The target is a DUF6415 family natural product biosynthesis protein from Streptomyces.

Target sequence: MDSDETQIEQLLGQALAPYSDRPDAEGVARLTADLVASGQALYARLSAIPPGRRTERGRAALAEWSYFVDAGPTGRGDHASWNHARTLARILRNMLTTVGQRPSACGNCLTS

Starting binder sequence: MTAEEKEVFGIALDVAEILEQEGEERKRGEDYAIRVIRYIIRDEPLSEKSVETLENLIKELQQ

Predicted starting complex, target first:
Amino acid sequence: MDSDETQIEQLLGQALAPYSDRPDAEGVARLTADLVASGQALYARLSAIPPGRRTERGRAALAEWSYFVDAGPTGRGDHASWNHARTLARILRNMLTTVGQRPSACGNCLTS
Amino acid sequence: MTAEEKEVFGIALDVAEILEQEGEERKRGEDYAIRVIRYIIRDEPLSEKSVETLENLIKELQQ
Repeated sequence: MDSDETQIEQLLGQALAPYSDRPDAEGVARLTADLVASGQALYARLSAIPPGRRTERGRAALAEWSYFVDAGPTGRGDHASWNHARTLARILRNMLTTVGQRPSACGNCLTS
Repeated sequence: MTAEEKEVFGIALDVAEILEQEGEERKRGEDYAIRVIRYIIRDEPLSEKSVETLENLIKELQQ
């Protein structure tokens, strides 16, 4: 598909690997930077959707992304950095899912 | 320890560090950690034991 989506899927695979597969500190930092770059791009795309057309899941993911990008990790050491990267990845995954759920929900309305 | 148990333990370590802080830094840390925990509980298929542990961490942060 889109090469950007392929890159995001690779980042998600790295960040959401089993917790014990944690990279070294340099690897976590680089992974975090890549997640932030991809997430900021996707955040901008989703933010262009008018608020009334957003799903509740999409709205929540945008708000959480904005918060966590700004907050950064609160602790020091490898566990805090890894938890932060993994949280960004979870939010990024949710934003990516929201992009794939473009408005075709009109058919769903007819069946309820 | 399973990978799930190690992740929950890592979050507990983060919480312990936050609770040692004071003032605005502690306040921001508490808000941050509660949001992290709620996000994980909502989006991860965790065991009941792990959910209970994480919910207890939220209660500690809110005291």

All structures and binding outcomes described here are computational predictions, and none comes from an experiment.

## Mutant 1: Glu7Asp, Ile11Glu, Asp14Ala, Tyr32Gln

The starting binder is the first reference. On its first helix, Glu7 forms salt bridges with target Arg86 and Arg90, Ile11 grazes target Asn83, and Asp14 hydrogen-bonds to target His79 and Asn83. On its second helix, Tyr32 lies against target Tyr67, Phe68, Ala71 and Thr74 and hydrogen-bonds to His84.

If these four mutations are introduced, binding is predicted to weaken. The mutant has no reliable modelled pose, and the loss cannot be assigned to any one change.

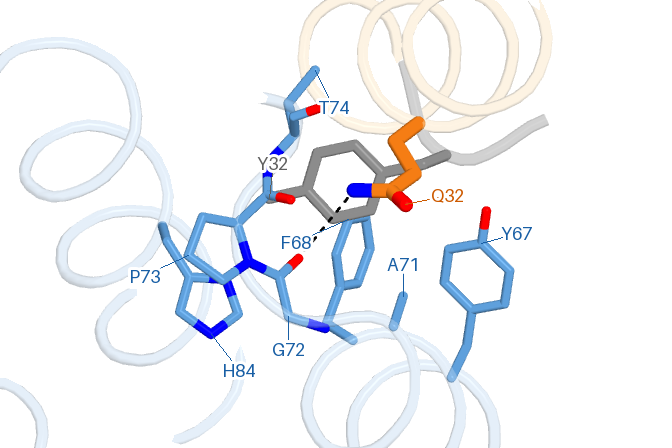
Tyr32Gln, with the old side chain in gray, the new one in orange and target residues, including Tyr67, Phe68 and His84, in blue. These views use one predicted model apiece and draw its polar contacts as dashes; the description keeps to bonds found in a majority of the models.

## Mutant 2: Tyr39Gln

Binder Tyr39, on helix 2, packs against target Glu64, Arg90 and Ile91 and hydrogen-bonds to Asn94 and the Arg90 backbone.

According to the model, Tyr39Gln likely diminishes binding greatly. The binder can no longer be placed with confidence. Glutamine can still form hydrogen bonds, so the missing ingredient is probably the ring's nonpolar surface.

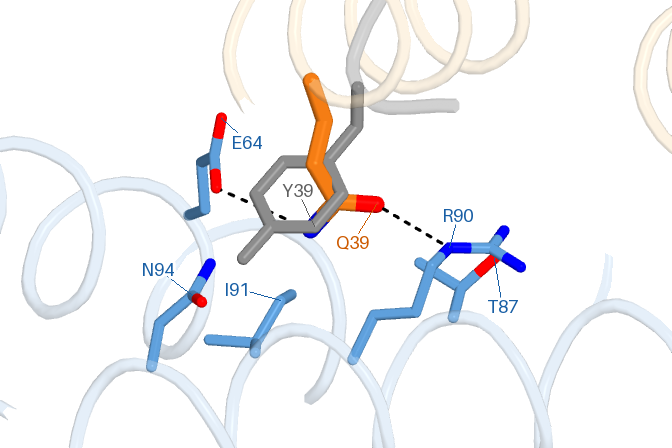
Tyr39Gln beside target Glu64, Arg90, Ile91 and Asn94.

## Mutant 3: Glu7Tyr

Binder Glu7 rests on target Tyr19 while pairing with Arg86 and Arg90.

The predicted effect of Glu7Tyr on binding is strongly favorable, and this mutant becomes the reference. Tyr7 gives up the salt bridges, but packs against target Tyr19 and Asn83 and hydrogen-bonds to Asn83. The ring may bury more surface at a lower cost in shedding water than a carboxylate does. Other contacts shift too: binder Asp14 loses its bond to target Asn83, and binder Tyr39 gains one to target Glu64.

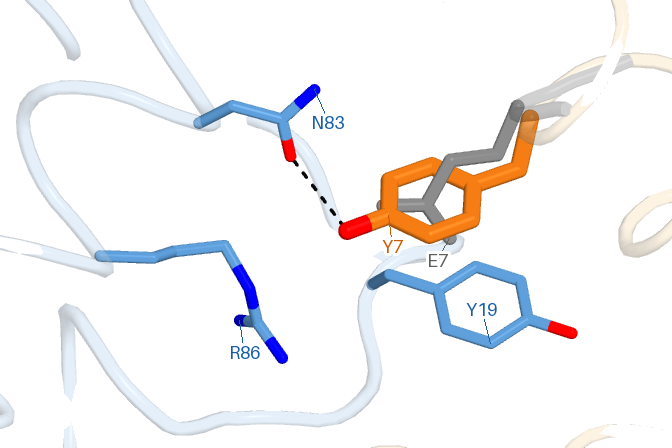
Glu7Tyr, with the two binders superimposed, near target Tyr19, Asn83 and Arg86.

## Mutant 4: Val36Met

Binder Val36, on helix 2, makes a hydrophobic contact with target Phe68.

In this binder, Val36Met sharply reduces predicted binding. The methionine contacts target Asn83 instead of Phe68, and binder Glu17 loses its hydrogen bond to the target Arg76 backbone. Since binder Tyr7 already lies against Asn83, the longer side chain may be competing with it for room.

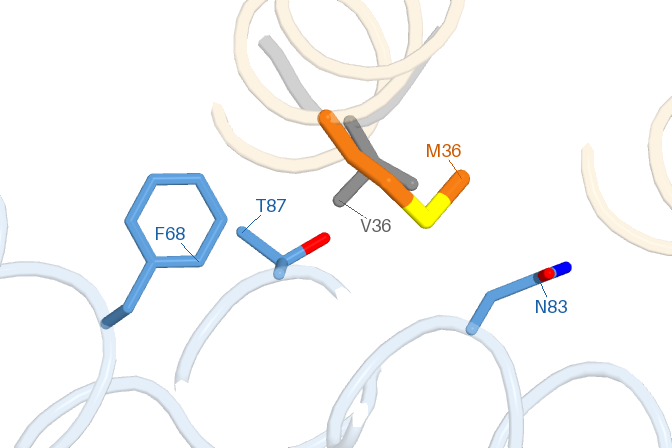
Val36Met with target Phe68, Asn83 and Thr87.

## Mutant 5: Ile40His

Binder Ile40, on helix 2, only brushes target Asn83 and Arg90.

When Ile40His is introduced, the complex is predicted to be much weaker. No dependable pose emerges to explain why. One possibility is that a rigid, polar ring fits poorly in a space suited to an aliphatic side chain.

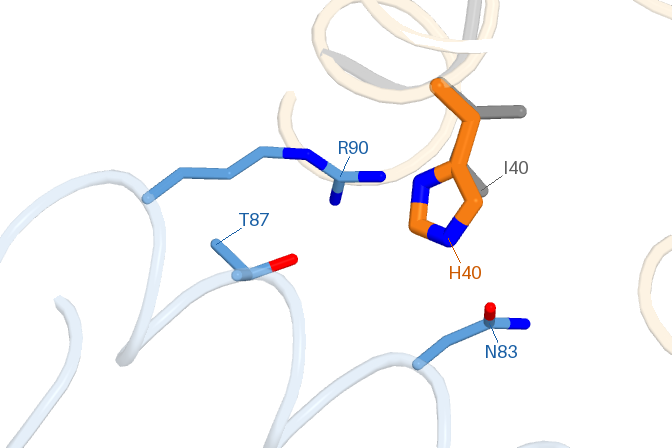
Ile40His, with the two binders superimposed, near target Asn83, Thr87 and Arg90.

## Mutant 6: Tyr7Glu, Asp14Gln, Val36Met, Ile40Leu

In the reference, Tyr7 contacts target Tyr19 and Asn83, and Asp14 bonds to target His79 and rests on Ala80. Binder Val36 meets target Phe68, while binder Ile40 makes only glancing contact.

If all four mutations are made, binding is expected to improve, so they are carried forward together. Binder Glu7 regains its salt bridges, and Gln14 hydrogen-bonds to target Asn83 and the Thr74 backbone. Binder Met36 reaches both target Phe68 and Asn83, and binder Leu40 leans on target Arg90.

No single mutation can take the credit. Still, Val36Met was harmful alone and is accommodated here, which suggests that its fit depends on its neighbors.

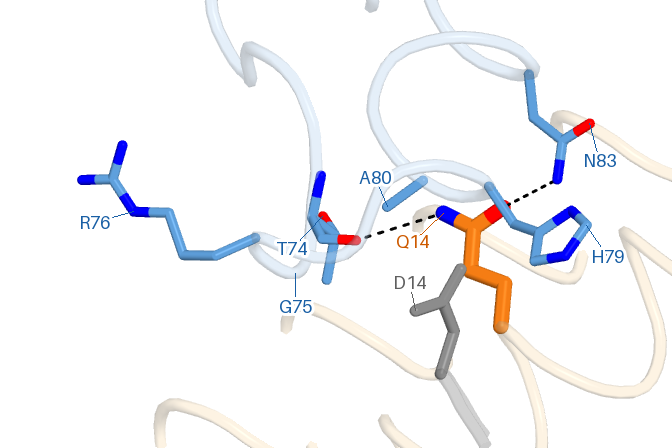
Asp14Gln among target Thr74, His79, Ala80 and Asn83.

## Mutant 7: Glu7Phe, Ile11Met, Glu17Asp, Met36Ile

Binder Glu7 pairs with target Arg86 and Arg90, and binder Met36 spans target Phe68 and Asn83. Ile11 and Glu17, both on helix 1, scarcely reach the target.

The model indicates that this combination likely diminishes binding greatly. It yields no trustworthy pose. Phenylalanine offers neither glutamate's charge nor tyrosine's hydroxyl, and isoleucine lacks methionine's reach, but these possible causes cannot be separated.

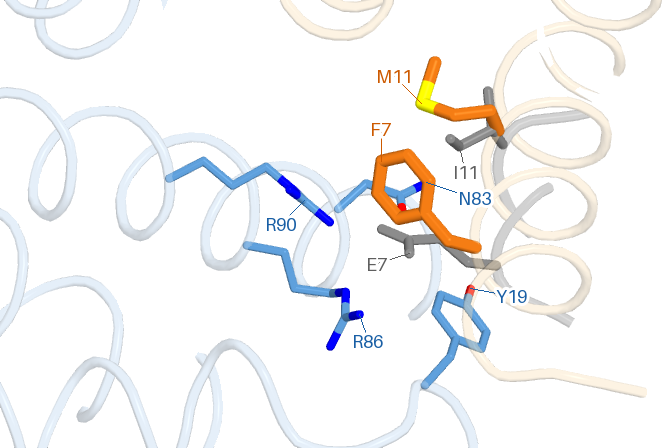
Glu7Phe and Ile11Met near target Tyr19, Asn83, Arg86 and Arg90.

## Mutant 8: Leu13His

Binder Leu13, on helix 1, sits against target His79.

The computed effect of Leu13His on binding is essentially neutral, and the reference keeps leucine. The new histidine touches the same target residue, suggesting that this contact is undemanding about side-chain chemistry.

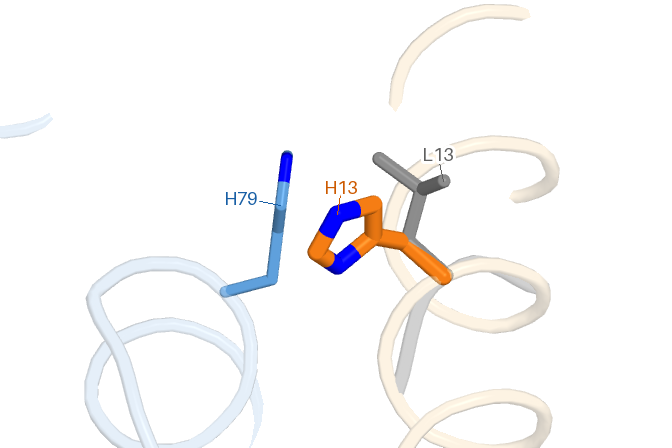
Leu13His next to target His79.

## Mutant 9: Glu5Gln, Gly10Ser, Gln14Asn, Asp43Glu

On binder helix 1, Glu5 has no lasting target contact, Gly10 skims target Tyr19, His79 and Asn83, and Gln14 bonds to target Thr74 and Asn83. On helix 2, Asp43 pairs with target Arg93 and bonds to Asn94.

In this binder, the four mutations leave predicted binding about the same, and none is kept. Ser10 adds hydrogen bonds to target Tyr19 and Asn83, while binder Asn14 preserves glutamine's contacts. Binder Glu43 keeps the bond to target Asn94 but moves its salt bridge to Arg57. Extra hydrogen bonds need not bring a net gain, perhaps because they replace bonds to water.

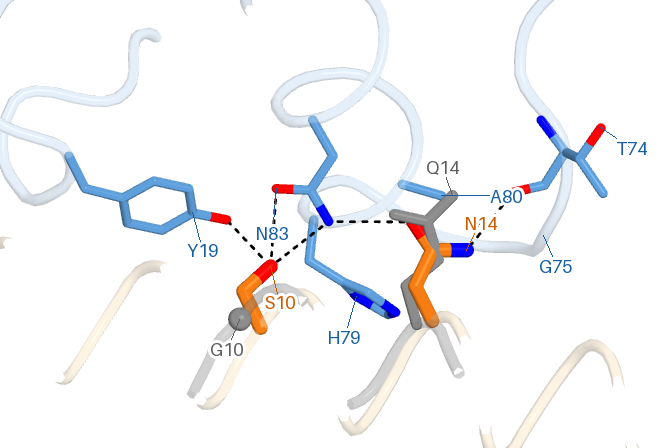
Gln14Asn and Gly10Ser with target Tyr19, Thr74, Ala80 and Asn83.

## Mutant 10: Gln14Met

Binder Gln14 lies over target Ala80, hydrogen-bonding to the Thr74 backbone and to Asn83.

When Gln14Met is introduced, the modelled complex is far weaker. Methionine makes neither bond and only grazes target Thr74 and Asn83. The two side chains are similar in size, so the polar amide is probably what this site rewards.

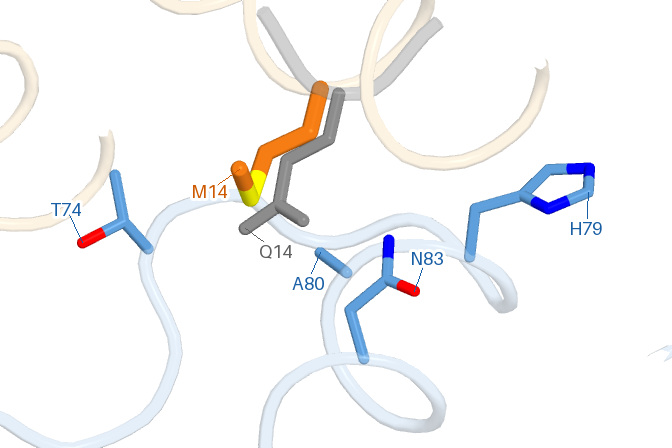
Gln14Met beside target Thr74, His79, Ala80 and Asn83.

## Mutant 11: Tyr32Met

Binder Tyr32 nestles among target Phe68, Ala71, Pro73, Thr74 and His84. Its side chain hydrogen-bonds to His84 and its backbone to target Tyr67.

If Tyr32Met is introduced, binding is predicted to weaken severely. Methionine keeps the backbone bond and packs against target Tyr67, Phe68, Ala71 and Thr74, but loses Pro73 and His84. Hydrophobic contact alone appears insufficient here, although this mutant does not distinguish the value of the ring from that of its hydroxyl.

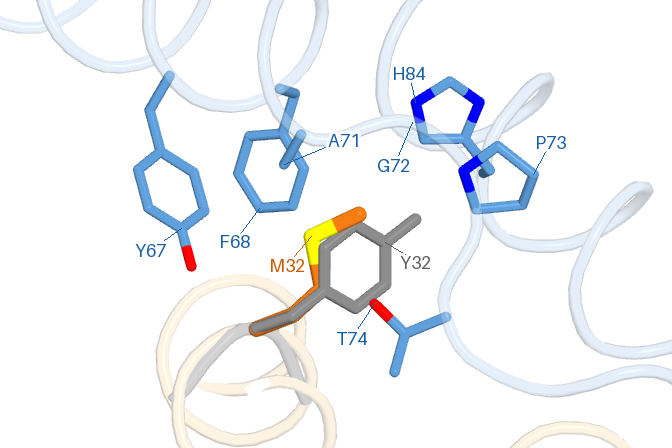
Tyr32Met among target Tyr67, Phe68, Pro73, Thr74 and His84.

## Mutant 12: Tyr39Ile

In the current reference, Tyr39 contacts target Glu64, Arg90 and Ile91 and hydrogen-bonds to Asn94.

By the model's account, Tyr39Ile likely enhances binding, and the mutant becomes the reference. Isoleucine loses the hydrogen bond, keeps the packing partners and adds target Phe68. Meanwhile, binder Arg42 replaces binder Arg35 in a salt bridge with target Glu64. Taken with Tyr39Gln, this suggests that well-fitted nonpolar surface matters more here than hydrogen bonding.

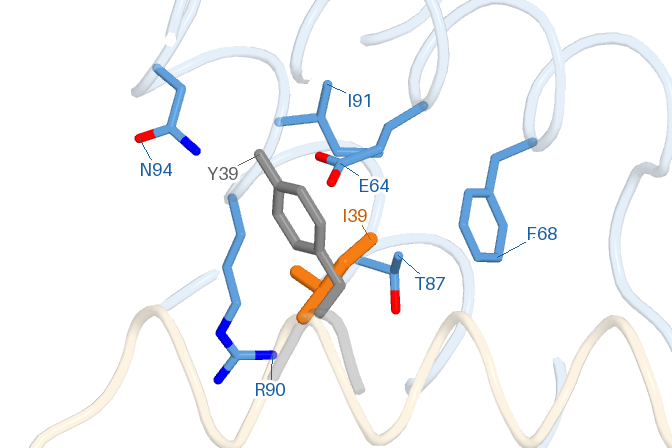
Tyr39Ile with target Glu64, Phe68, Arg90 and Ile91.

## Mutant 13: Leu13Phe

Binder Leu13 still rests on target His79.

The predicted effect of Leu13Phe on binding is negligible, and the reference stands. Phenylalanine maintains the contact, while binder Phe9 and Ile11 pick up packing against target His79 and Asn83, respectively. With leucine, histidine and phenylalanine faring alike, position 13 looks permissive.

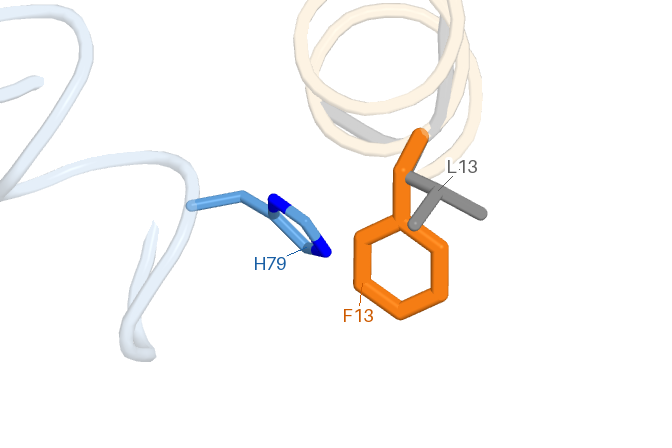
Leu13Phe next to target His79.

## Mutant 14: Met36Trp

Binder Met36 now touches target Phe68, Asn83 and Thr87.

In this binder, Met36Trp greatly reduces computed binding. Tryptophan keeps those partners and even adds a hydrogen bond to Thr87. On helix 1, however, binder Lys6 leaves target Tyr19, and the backbone of binder Gly10 loses its bond to target Asn83. The bulky ring may be wedging that helix away, which shows why contacts beyond the mutated site deserve a look.

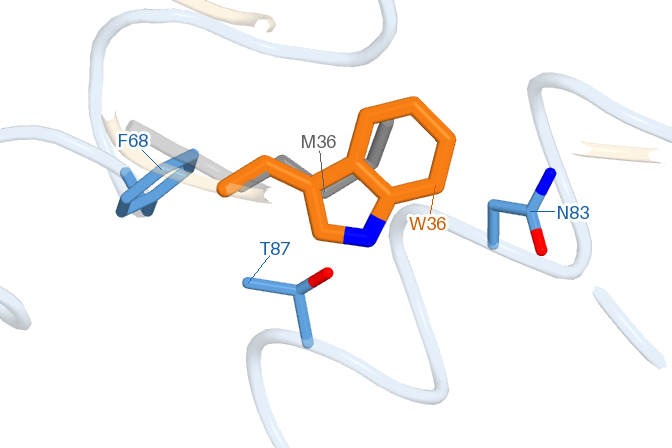
Met36Trp with target Phe68, Asn83 and Thr87.

## Mutant 15: Arg28Asp

Binder Arg28, on helix 2, has only marginal contact with target Tyr67.

When Arg28Asp is introduced, the complex is predicted to be about as tight as before, and arginine stays. Aspartate is just as peripheral, which probably explains why even a charge reversal matters little.

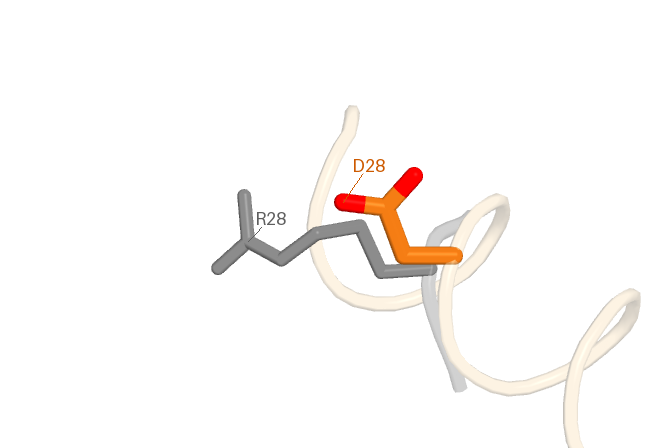
Arg28Asp, with no target residue near enough to be drawn.

## Mutant 16: Glu44Asp

Binder Glu44, in the loop after helix 2, lies against target Arg90 and forms salt bridges with Arg90 and Arg93.

If Glu44Asp is introduced, binding is expected to stay about the same, so the reference is unchanged. The shorter side chain loses the packing but retains the salt bridges, suggesting that charge counts for more than length.

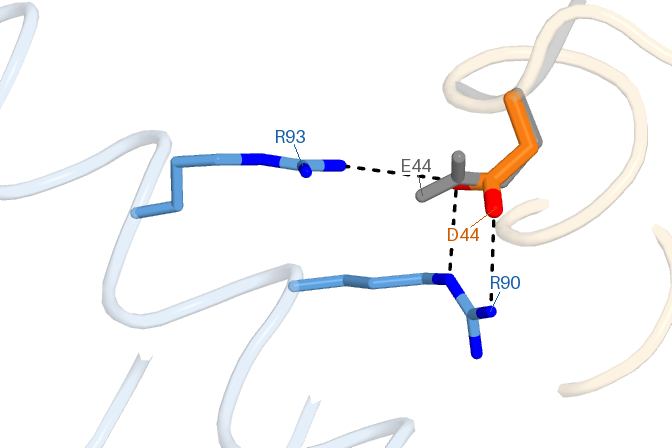
Glu44Asp facing target Arg90 and Arg93.

## Mutant 17: Ala3Leu, Lys6Met, Ile11Val, Asp31Ala

In the reference, Ala3 touches target Pro18, Lys6 lies along target Tyr19 and Ser20, Ile11 grazes target Asn83, and Asp31 hydrogen-bonds to target Tyr67.

The model suggests that this set likely has little effect on binding, and it is not kept. Binder Leu3 and Met6 still meet target Pro18 and Tyr19, and binder Val11 remains marginal. The contact with target Ser20 and the bond from binder position 31 disappear, so they seem dispensable, unless opposing effects cancel.

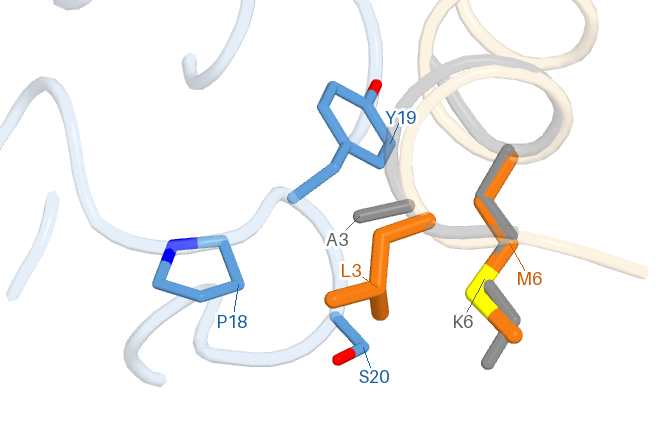
Ala3Leu and Lys6Met beside target Pro18, Tyr19 and Ser20.

## Mutant 18: Glu7Tyr, Gln14Met, Tyr32Val, Ile39Trp

Binder Glu7 pairs with target Arg86 and Arg90, binder Gln14 bonds to target Thr74 and Asn83, and binder Tyr32 bonds to target His84. Binder Ile39 fits against target Glu64, Phe68, Arg90 and Ile91.

The predicted effect of these mutations on binding is strongly unfavorable. All four new side chains pack against the target, but those polar interactions vanish, and Trp39 misses target Phe68. Single replacements of binder Gln14 and Tyr32 were already costly, making them plausible causes. Glu7Tyr helped in an earlier background, but here it forms no bond to target Asn83.

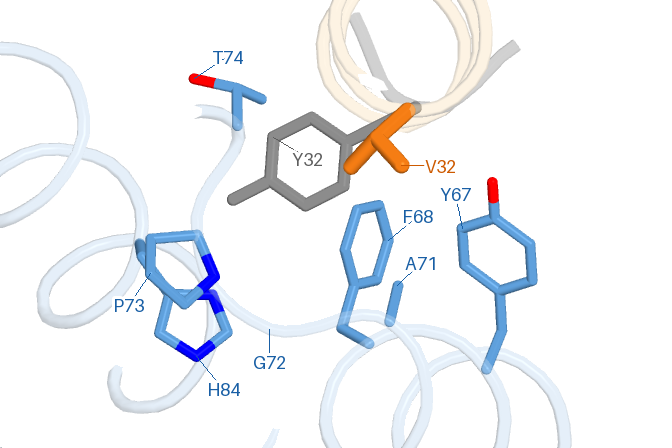
Tyr32Val among target Tyr67, Phe68, Ala71, Thr74 and His84.

## What this target favors

The best design overall is mutant 12, which is predicted to bind far better than the starting binder. It differs from the start by Asp14Gln, Val36Met, Tyr39Ile and Ile40Leu.

Final binder sequence: MTAEEKEVFGIALQVAEILEQEGEERKRGEDYAIRMIRILIRDEPLSEKSVETLENLIKELQQ

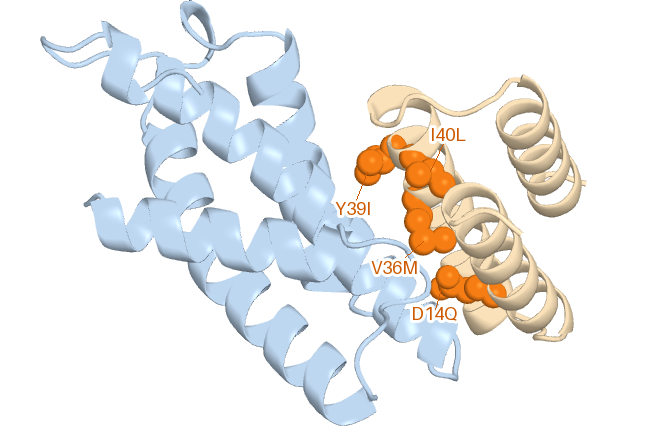
The whole final complex, with the target in pale blue, the binder in pale orange and the side chains that differ from the start as orange spheres.

The predictions favor a binder whose second helix covers target Phe68 with positions 32, 36 and 39. Position 32 does best as tyrosine, which also bonds to target His84, and position 39 as a compact hydrophobic residue such as isoleucine. Position 36 depends on context: valine is preferred alongside binder Tyr7, while methionine works with Glu7, Gln14 and Leu40.

Around this core, the predictions favor polar partners. Binder position 14 suits glutamine or asparagine, bonding to target Thr74 and Asn83. Position 7 can use glutamate to pair with target Arg86 and Arg90 or, in some backgrounds, tyrosine to reach Asn83. Either acidic residue at position 44 complements target Arg90 and Arg93. Binder positions 13 and 28, and probably 3, 6 and 31, leave room for variation.

The changes to avoid, according to the predictions, are removing hydrogen-bonding ability at binder position 14, replacing Tyr32, and placing a bulky ring at 36, a polar amide at 39 or histidine at 40.